# Substitutions in a minibinder against an antitoxin SocA-like Panacea domain-containing protein

The target was an antitoxin SocA-like Panacea domain-containing protein.

Target sequence: MVLLNQVSDWFLSKESMTHKKLQKLCYYAQAWYCALYNDGPLFENEIQAWVHGPVIPDLYHRYSCYGWEPIPKVDFNEGILNERVLNILDSVYSTYGPYDGDQLEASTHSETPWQNARKGLEPWEPGTEVITYKAMRDFYKALYEQGQAD

Starting binder sequence: NNDDEENYTEEEKEEFLKEFLGQLEAAKPNGSDSIFEKYKKVIKKLVAKGKVRAVKNFIKYMNV

Predicted starting complex, target first:
């Protein structure tokens, strides 16, 4: 388990990006970690199903001051993270990093962890329902297993 | 709760809609046309109902 800010700073070490993109990358890092490993979450901060996709409220408060402006690239010492964590972050960034925040929002809207946490809400209706570790594990583990099948 | 929206005239609703769609267009990246068309539809519906505060909240979180 690591600190959320270590995950977000790792992604920002790769490129300057919008707040939305950073949120979705951190979501996918948590989700895939839960799917591939059984030793608990990557980070302990909750993820909620907001209107425009999964959001980590602690990360929102950190970067809300940027609004629509890209968050600057930062330096990061990868030596503070272990090999398993670095491999997950590299894989998530390789898979999702080519997309912008709105494309990643659309991706999360098509997936059951977000959809199920929005159940009973209108598309525009605010909500704070938590996306559970089990919900993330179940969907992305199944997705991983589909990609392994011949 | 601000569900008691002010009784906006149709002209006031048109002004709000112009402002809100301008904010949406300024934020739209090229690769996201389908999601922004969906957002336009939501904003238009809410403004027509006089739900200006709901639109402000909807746009407030569009950056995440």
């Amino acid at each position: 388990m690591v600190l959320l800010n270590q995950v977000s700073d790792w992604f920002l070490s790769k490129e300057s990006m919008t707040h939305k993109k950073l949120q979705k990358l951190c979501y996918y890092a948590q989700a895939w970690y839960c799917a591939l490993y059984n030793d608990g979450p990557l980070f302990e901060n909750e993820i909620q199903a907001w209107v425009h996709g999964p959001v980590i409220p602690d990360l929102y408060h950190r970067y809300s001051c940027y609004g629509w402006e890209p968050i600057p690239k930062v330096d990061f010492n990868e030596g503070i993270l272990n090999e398993r964590v670095l491999n997950i972050l590299d894989s998530v960034y390789s898979t999702y990093g080519p997309y912008d925040g709105d494309q990643l929002e659309a991706s999360t809207h098509s997936e059951t962890p977000w959809q199920n946490a929005r159940k009973g809400l209108e598309p525009w209706e605010p909500g704070t329902e938590v996306i559970t570790y089990k919900a993330m594990r179940d969907f992305y583990k199944a997705l991983y297993e589909q990609g392994q099948a011949d | 709760n601000n569900d008691d929206e002010e009784n906006y005239t149709e002209e006031e609703k048109e002004e709000f809609l112009k402002e809100f769609l301008g904010q949406l267009e300024a934020a739209k990246p090229n690769g996201s046309d389908s999601i922004f068309e969906k957002y336009k539809k939501v904003i238009k519906k809410l403004v027509a109902k006089g739900k200006v505060r709901a639109v402000k909240n909807f746009i407030k979180y569009m950056n995440v």

All structures and changes in binding were predicted computationally, and none was measured in the laboratory.

## A27->Y + S32->Y

With A27->Y + S32->Y introduced into the starting binder, binding was predicted to stay about the same. Y27, in helix 1, lay against target W68 as alanine had. In the following loop, Y32 replaced a glancing contact with target D102 with packing and a hydrogen bond to target D100. These additions brought no evident benefit, and the starting design remained the current lead.

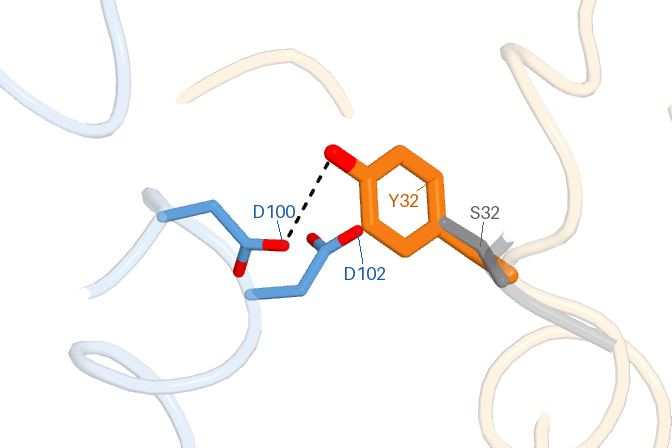
S32->Y near target D100 and D102, with the old binder overlaid on the new pose (old side chain gray, new orange, target residues blue). These views use one predicted model apiece and draw its polar contacts as dashes; the text follows the consensus of the predictions, so the two can differ.

## S32->L + L46->I

S32->L + L46->I likely left complex formation unaffected, according to the prediction. Binder L32 only grazed target D100 and D102. In helix 2, I46 preserved the packing of leucine against target W124, which binder K49 now also reached. Neither substitution was retained.

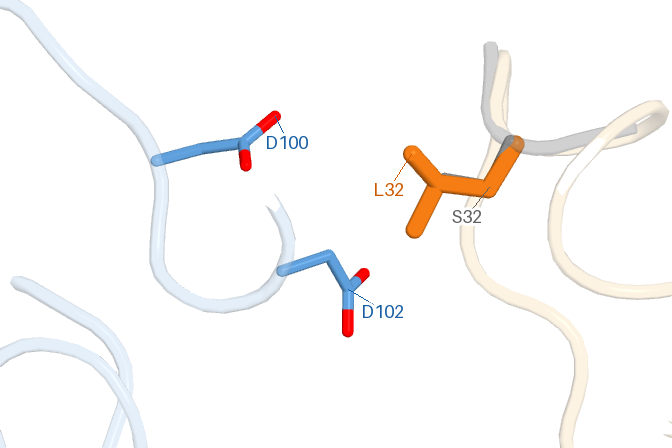
S32->L near target D100 and D102, with the old binder overlaid on the new pose.

## N30->H + F58->Y

The predicted outcome of N30->H + F58->Y was a more stable complex. N30, in helix 1, had made no consistent contact, whereas histidine packed against target W68 and hydrogen-bonded to its backbone. Binder S32 also gained a backbone hydrogen bond to target D102. In helix 3, Y58 kept the packing against target V51, H52 and W124 and the backbone hydrogen bond to H52. The new contacts pointed to H30, although the substitutions were not tested separately. This mutant became the current lead.

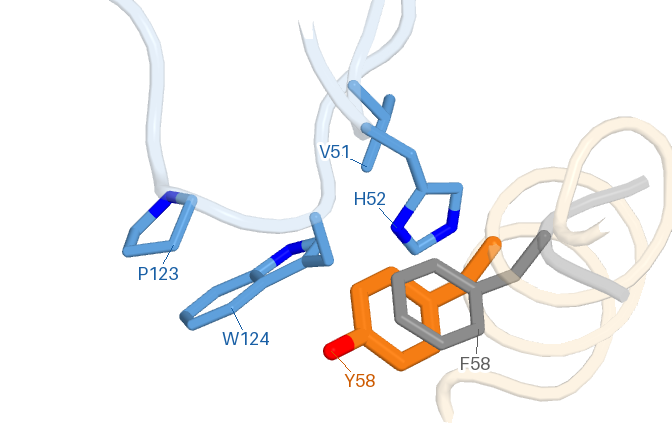
F58->Y among target V51, H52, P123 and W124.

## H30->A + Y61->S

When H30->A + Y61->S was introduced into the current lead, predicted binding weakened. A30 lost both interactions with target W68, although binder P29 now touched that residue, and the bond from binder S32 to target D102 disappeared. In helix 3, Y61 had rested against target W50 and Y60, while serine only brushed W50, V51 and H52. Either lost ring could have accounted for the decline.

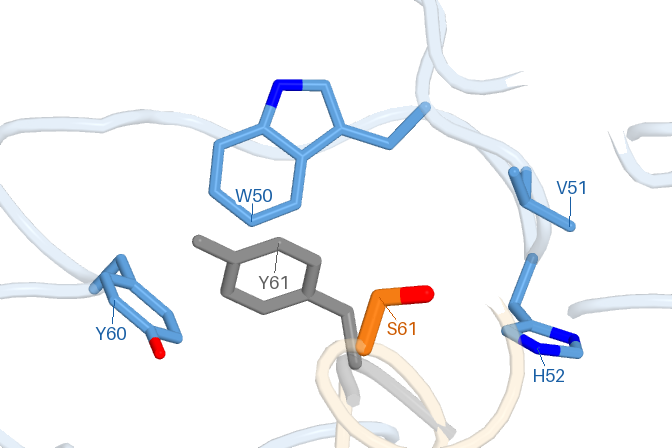
Y61->S beside target W50, V51, H52 and Y60.

## G31->N + M62->E

G31->N + M62->E was predicted to strongly disfavor complex formation. Binder loop residue 31 remained at the fringe of the interface, near target D100 and D102. In the C-terminal loop, E62 kept the backbone hydrogen bond to target K20 and the packing against target H52 and W68. The contacts thus did not explain the loss, though burying a carboxylate against these rings may have been costly.

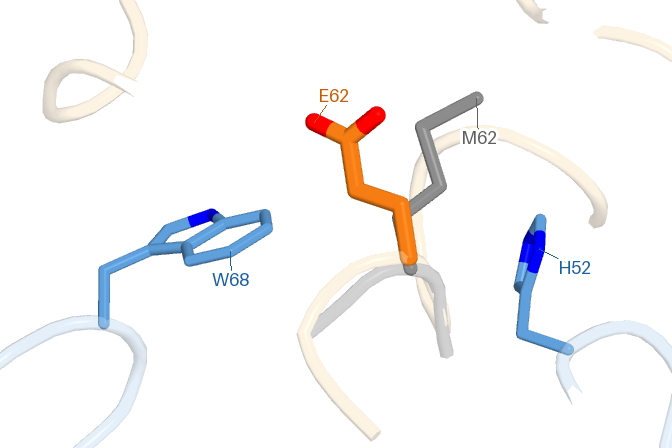
M62->E beside target H52 and W68.

## A27->W + V42->T

The computed outcome of A27->W + V42->T was a complex of about the same stability. Binder W27 still met target W68, and T42, in helix 2, met target W124 as the similarly shaped valine had. A larger side chain at position 27 again offered no apparent advantage, and the current lead was kept.

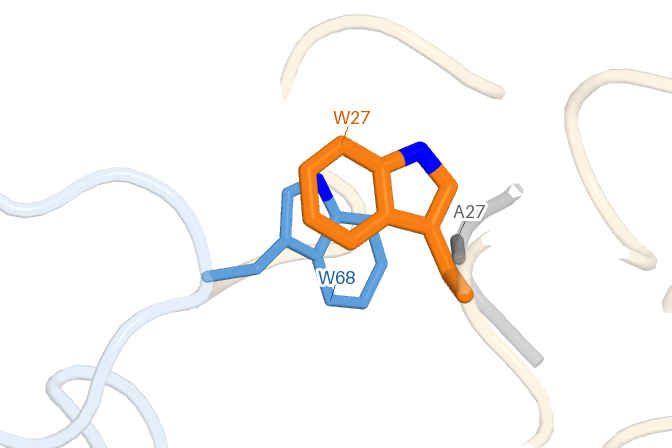
A27->W next to target W68.

## V64->I

With V64->I at the binder's C terminus, binding was predicted to weaken. Valine had nestled among target H19, W50, V55 and Y60. Isoleucine kept the backbone hydrogen bond to target K24 but traded contact with W50 for target Q23. This single substitution suggested a pocket too snug to take an extra methylene group comfortably.

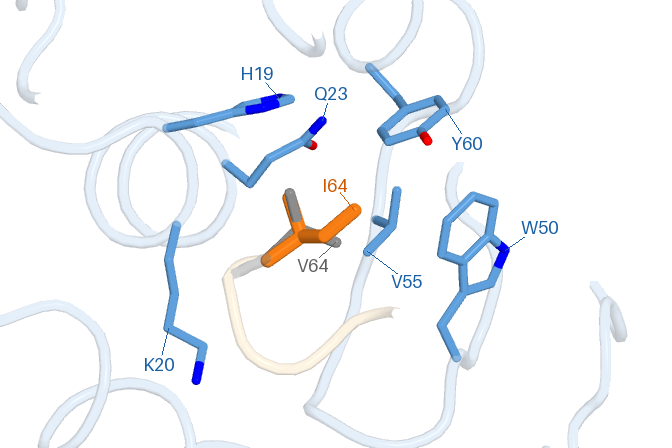
V64->I among target H19, K20, Q23, W50, V55 and Y60.

## H30->I + M62->Y

In the model, H30->I + M62->Y likely disfavored complex formation. Like alanine, I30 failed to engage target W68; binder P29 again contacted it instead, and binder S32 lost its bond to target D102. Y62 reproduced the contacts of methionine. The recurring pattern implicated the loss of histidine, without excluding a cost from the bulkier tyrosine.

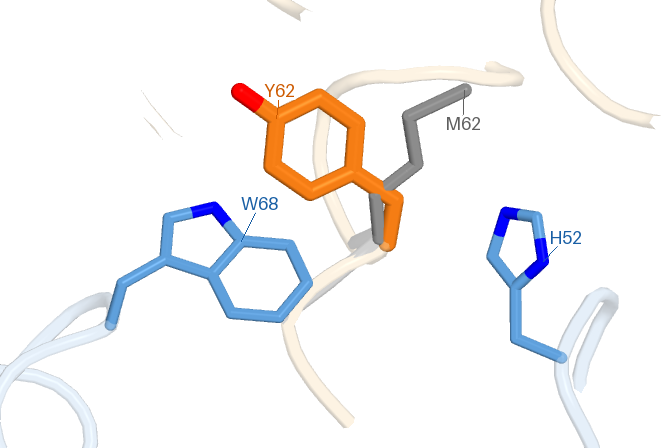
M62->Y beside target H52 and W68.

## V42->L + Y58->F

The predicted outcome of V42->L + Y58->F was a less stable complex. Binder L42 still lay against target W124, and F58 retained its contacts with target V51, H52 and W124. Elsewhere, binder Y39 lost a hydrogen bond to target K20, and binder V64 reached target Q23. Either the larger leucine or the missing hydroxyl may have shifted how the helices sat.

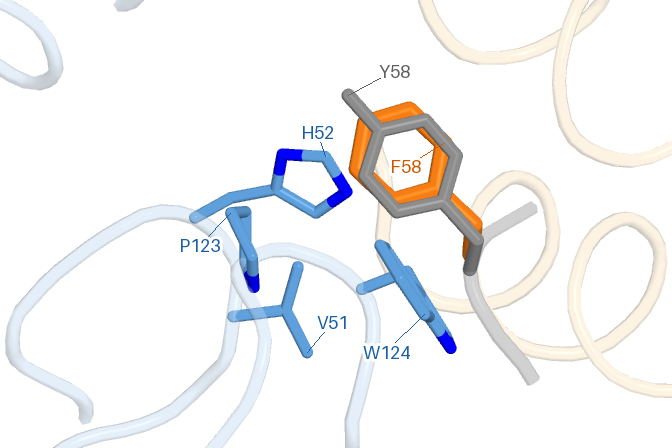
Y58->F among target V51, H52, P123 and W124.

## L46->Y + N63->Q

Introducing L46->Y + N63->Q weakened predicted binding. Binder Y46 added a hydrogen bond to target W124, which binder A54 now also contacted. In the C-terminal loop, Q63 kept its backbone pairing with target K20 and its packing against target G67 and W68, but lost the hydrogen bond to the G67 backbone. The longer amide may have overshot its partner, or tyrosine may have crowded W124.

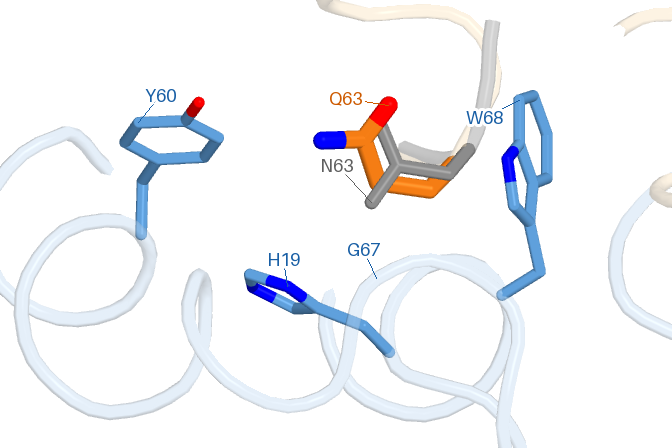
N63->Q near target H19, Y60, G67 and W68.

## Y61->L + M62->Q

Y61->L + M62->Q was expected to disfavor complex formation by a wide margin. In the current lead, Y61 covered target W50 and Y60, and M62 covered target H52 and W68. The mutant could not be placed reliably on the target, so its contacts were unknown. Removing a ring and adding a polar amide plausibly disrupted both neighboring patches.

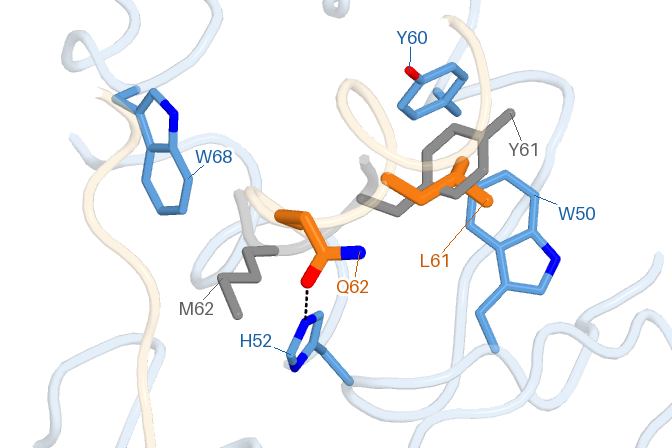
Y61->L + M62->Q with target W50, H52, Y60 and W68.

## Y58->N

The modelled outcome of Y58->N was a far less stable complex. The binder tyrosine had spanned target V51, H52 and W124, and with asparagine no dependable binding arrangement emerged. As the only substitution, it established the importance of this position in the predictions, probably because a short polar amide could not supply the nonpolar surface needed there.

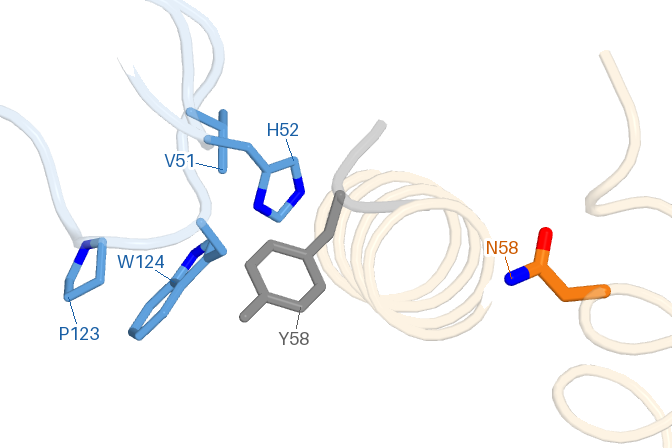
Y58->N overlaid on the earlier design's pose, with target V51, H52, P123 and W124.

## F36->K + M62->Q

When F36->K + M62->Q was introduced, binding was predicted to weaken greatly. Binder F36, in helix 2, had only skimmed target D102, whereas M62 had sat against target H52 and W68. The mutant's placement was too uncertain to assign contacts. A polar residue at position 62 was again a suspect, although lysine might also have disturbed the binder's own fold.

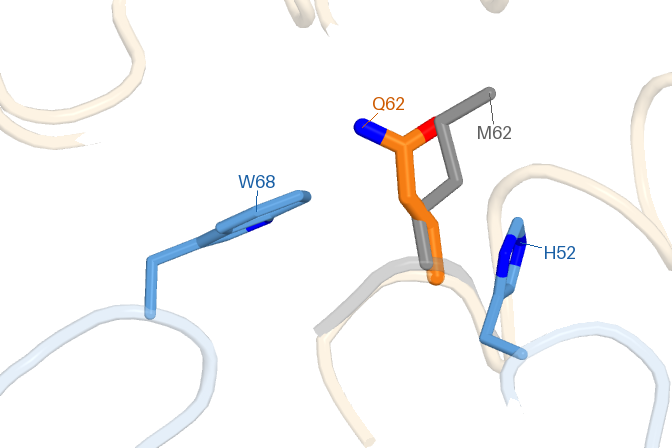
M62->Q beside target H52 and W68.

## Y39->F + Y61->W

Y39->F + Y61->W likely disfavored complex formation, as judged by the prediction. In helix 2, F39 still packed against target H52 but lacked the hydroxyl that had bonded to target K20 and E105. Binder W61 kept target W50 and Y60 and extended to P126. Binder A54 gained contact with target W124, while binder S32 lost its bond to target D102. The added packing apparently did not offset the missing hydrogen bonds.

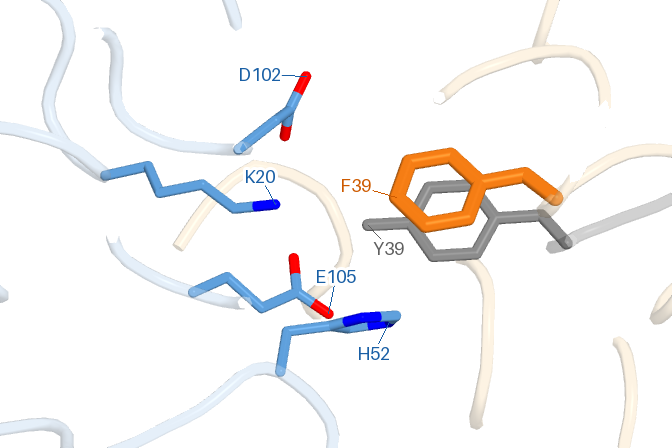
Y39->F among target K20, H52, D102 and E105.

## F36->Y + Y58->Q

The computed outcome of F36->Y + Y58->Q was a severely destabilized complex. No reliable bound structure was obtained. Binder F36 had been peripheral and its replacement was conservative, so the likelier cause, by analogy with Y58->N, was an amide in place of the ring that had met target V51, H52 and W124.

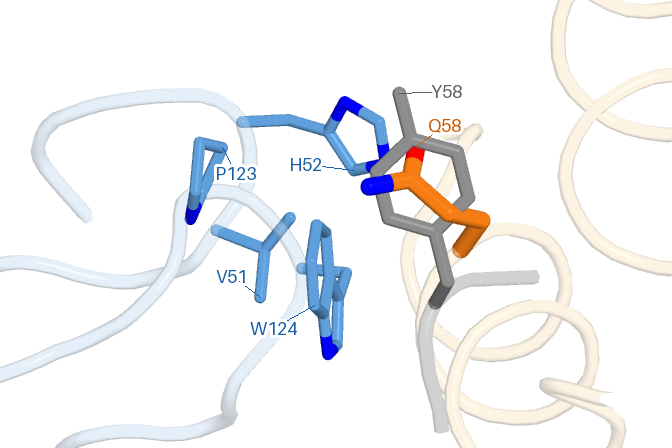
Y58->Q with target V51, H52, P123 and W124.

## G31->L

With G31->L introduced, binding was predicted to improve. Glycine had scarcely reached target D102, whereas leucine laid a nonpolar side chain against target W68. Binder S32 added packing and a hydrogen bond to D102, and binder Y39 gained a hydrogen bond to target H52, although binder M62 lost contact with H52. Leucine probably anchored the loop on the tryptophan ring. This mutant became the current lead.

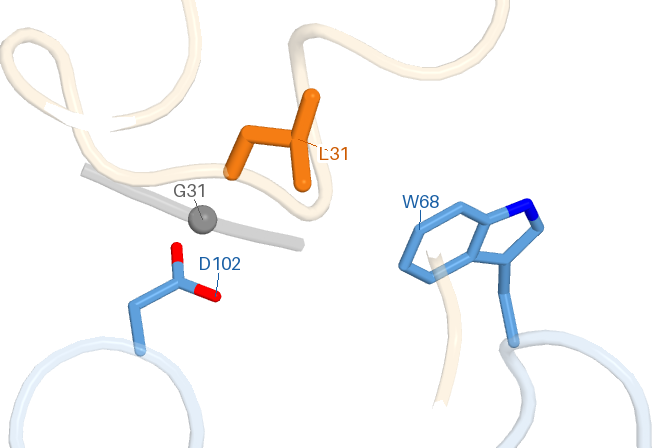
G31->L near target W68 and D102.

## H30->Y + Y58->V

H30->Y + Y58->V was predicted to leave complex formation essentially unaffected. Binder Y30 stayed against target W68 and added a hydrogen bond to target E69. V58 no longer packed against target V51 or H52, but kept the backbone bond to H52 and the contact with target W124, where binder V42 joined it. Binder S32 lost its interactions with target D102. Valine may have preserved enough nonpolar surface, or Y30 may have compensated. The mutant was not carried forward.

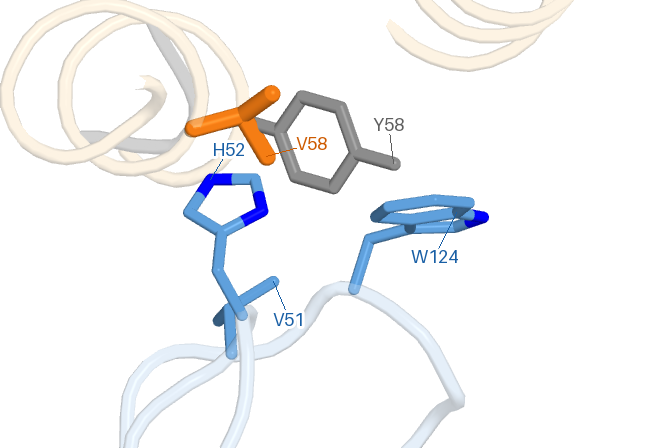
Y58->V beside target V51, H52 and W124.

## K45->E + L46->G

The predicted outcome of K45->E + L46->G was a much more stable complex. In helix 2, K45 had lacked a persistent contact and L46 had leaned on target W124; both replacements only grazed that ring. Binder V42 now packed against target P123 and W124, and binder Y39 against target E105, while binder N57 left target P126. Removing leucine may have let the helix settle closer, but a contribution from the charge reversal could not be excluded. Both substitutions were retained.

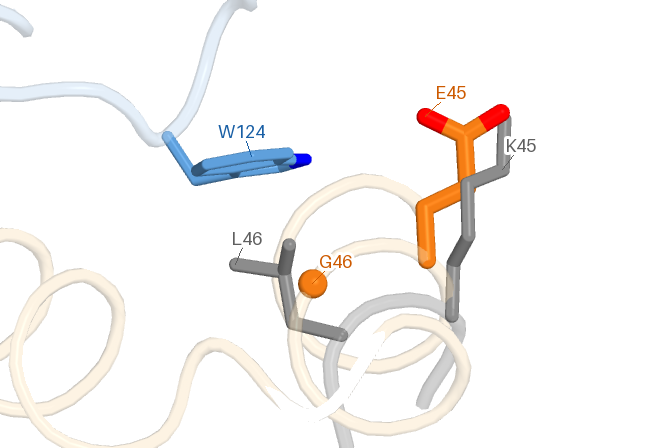
K45->E + L46->G next to target W124.

## N30->H + G31->L + K45->E + L46->G + F58->Y

The best design carried these five substitutions and was predicted to bind far better than the starting binder, with a confidently modelled interface.

Final binder sequence: NNDDEENYTEEEKEEFLKEFLGQLEAAKPHLSDSIFEKYKKVIKEGVAKGKVRAVKNYIKYMNV

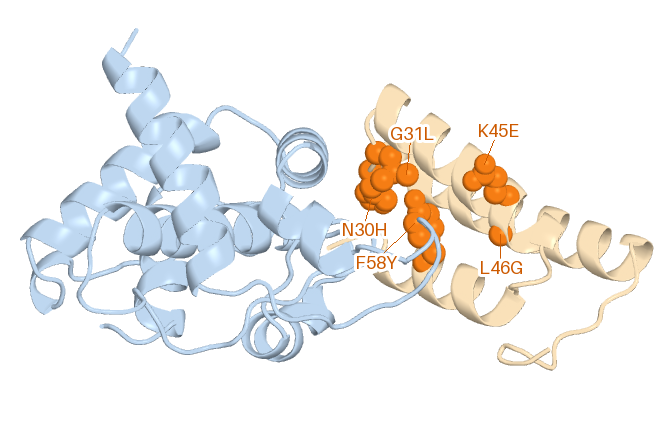
The final complex, with the target pale blue, the binder pale orange and side chains that differ from the start as orange spheres.

Overall, the predictions favored a binder that covered the target's aromatic side chains. Target W68 was best served by leucine at binder position 31, a ring such as histidine at 30 and methionine at 62. Binder Y58 suited target V51, H52 and W124, although valine was tolerated alongside Y30, and binder Y61 and V64 suited the patch around target W50 and Y60. The favored polar contacts joined binder Y39 to target K20, H52 and E105, binder S32 to target D102, and binder N63 to the backbone of target G67.

The predictions argued against asparagine at binder position 58 and isoleucine at 64. Paired substitutions also cautioned against glutamine at 58 or 63, glutamate or glutamine at 62, and removing the ring at 61 or the hydroxyl at 39. Added bulk at 27 or 32 brought no evident gain, and beside target W124 the predictions favored glycine at binder position 46 together with glutamate at 45.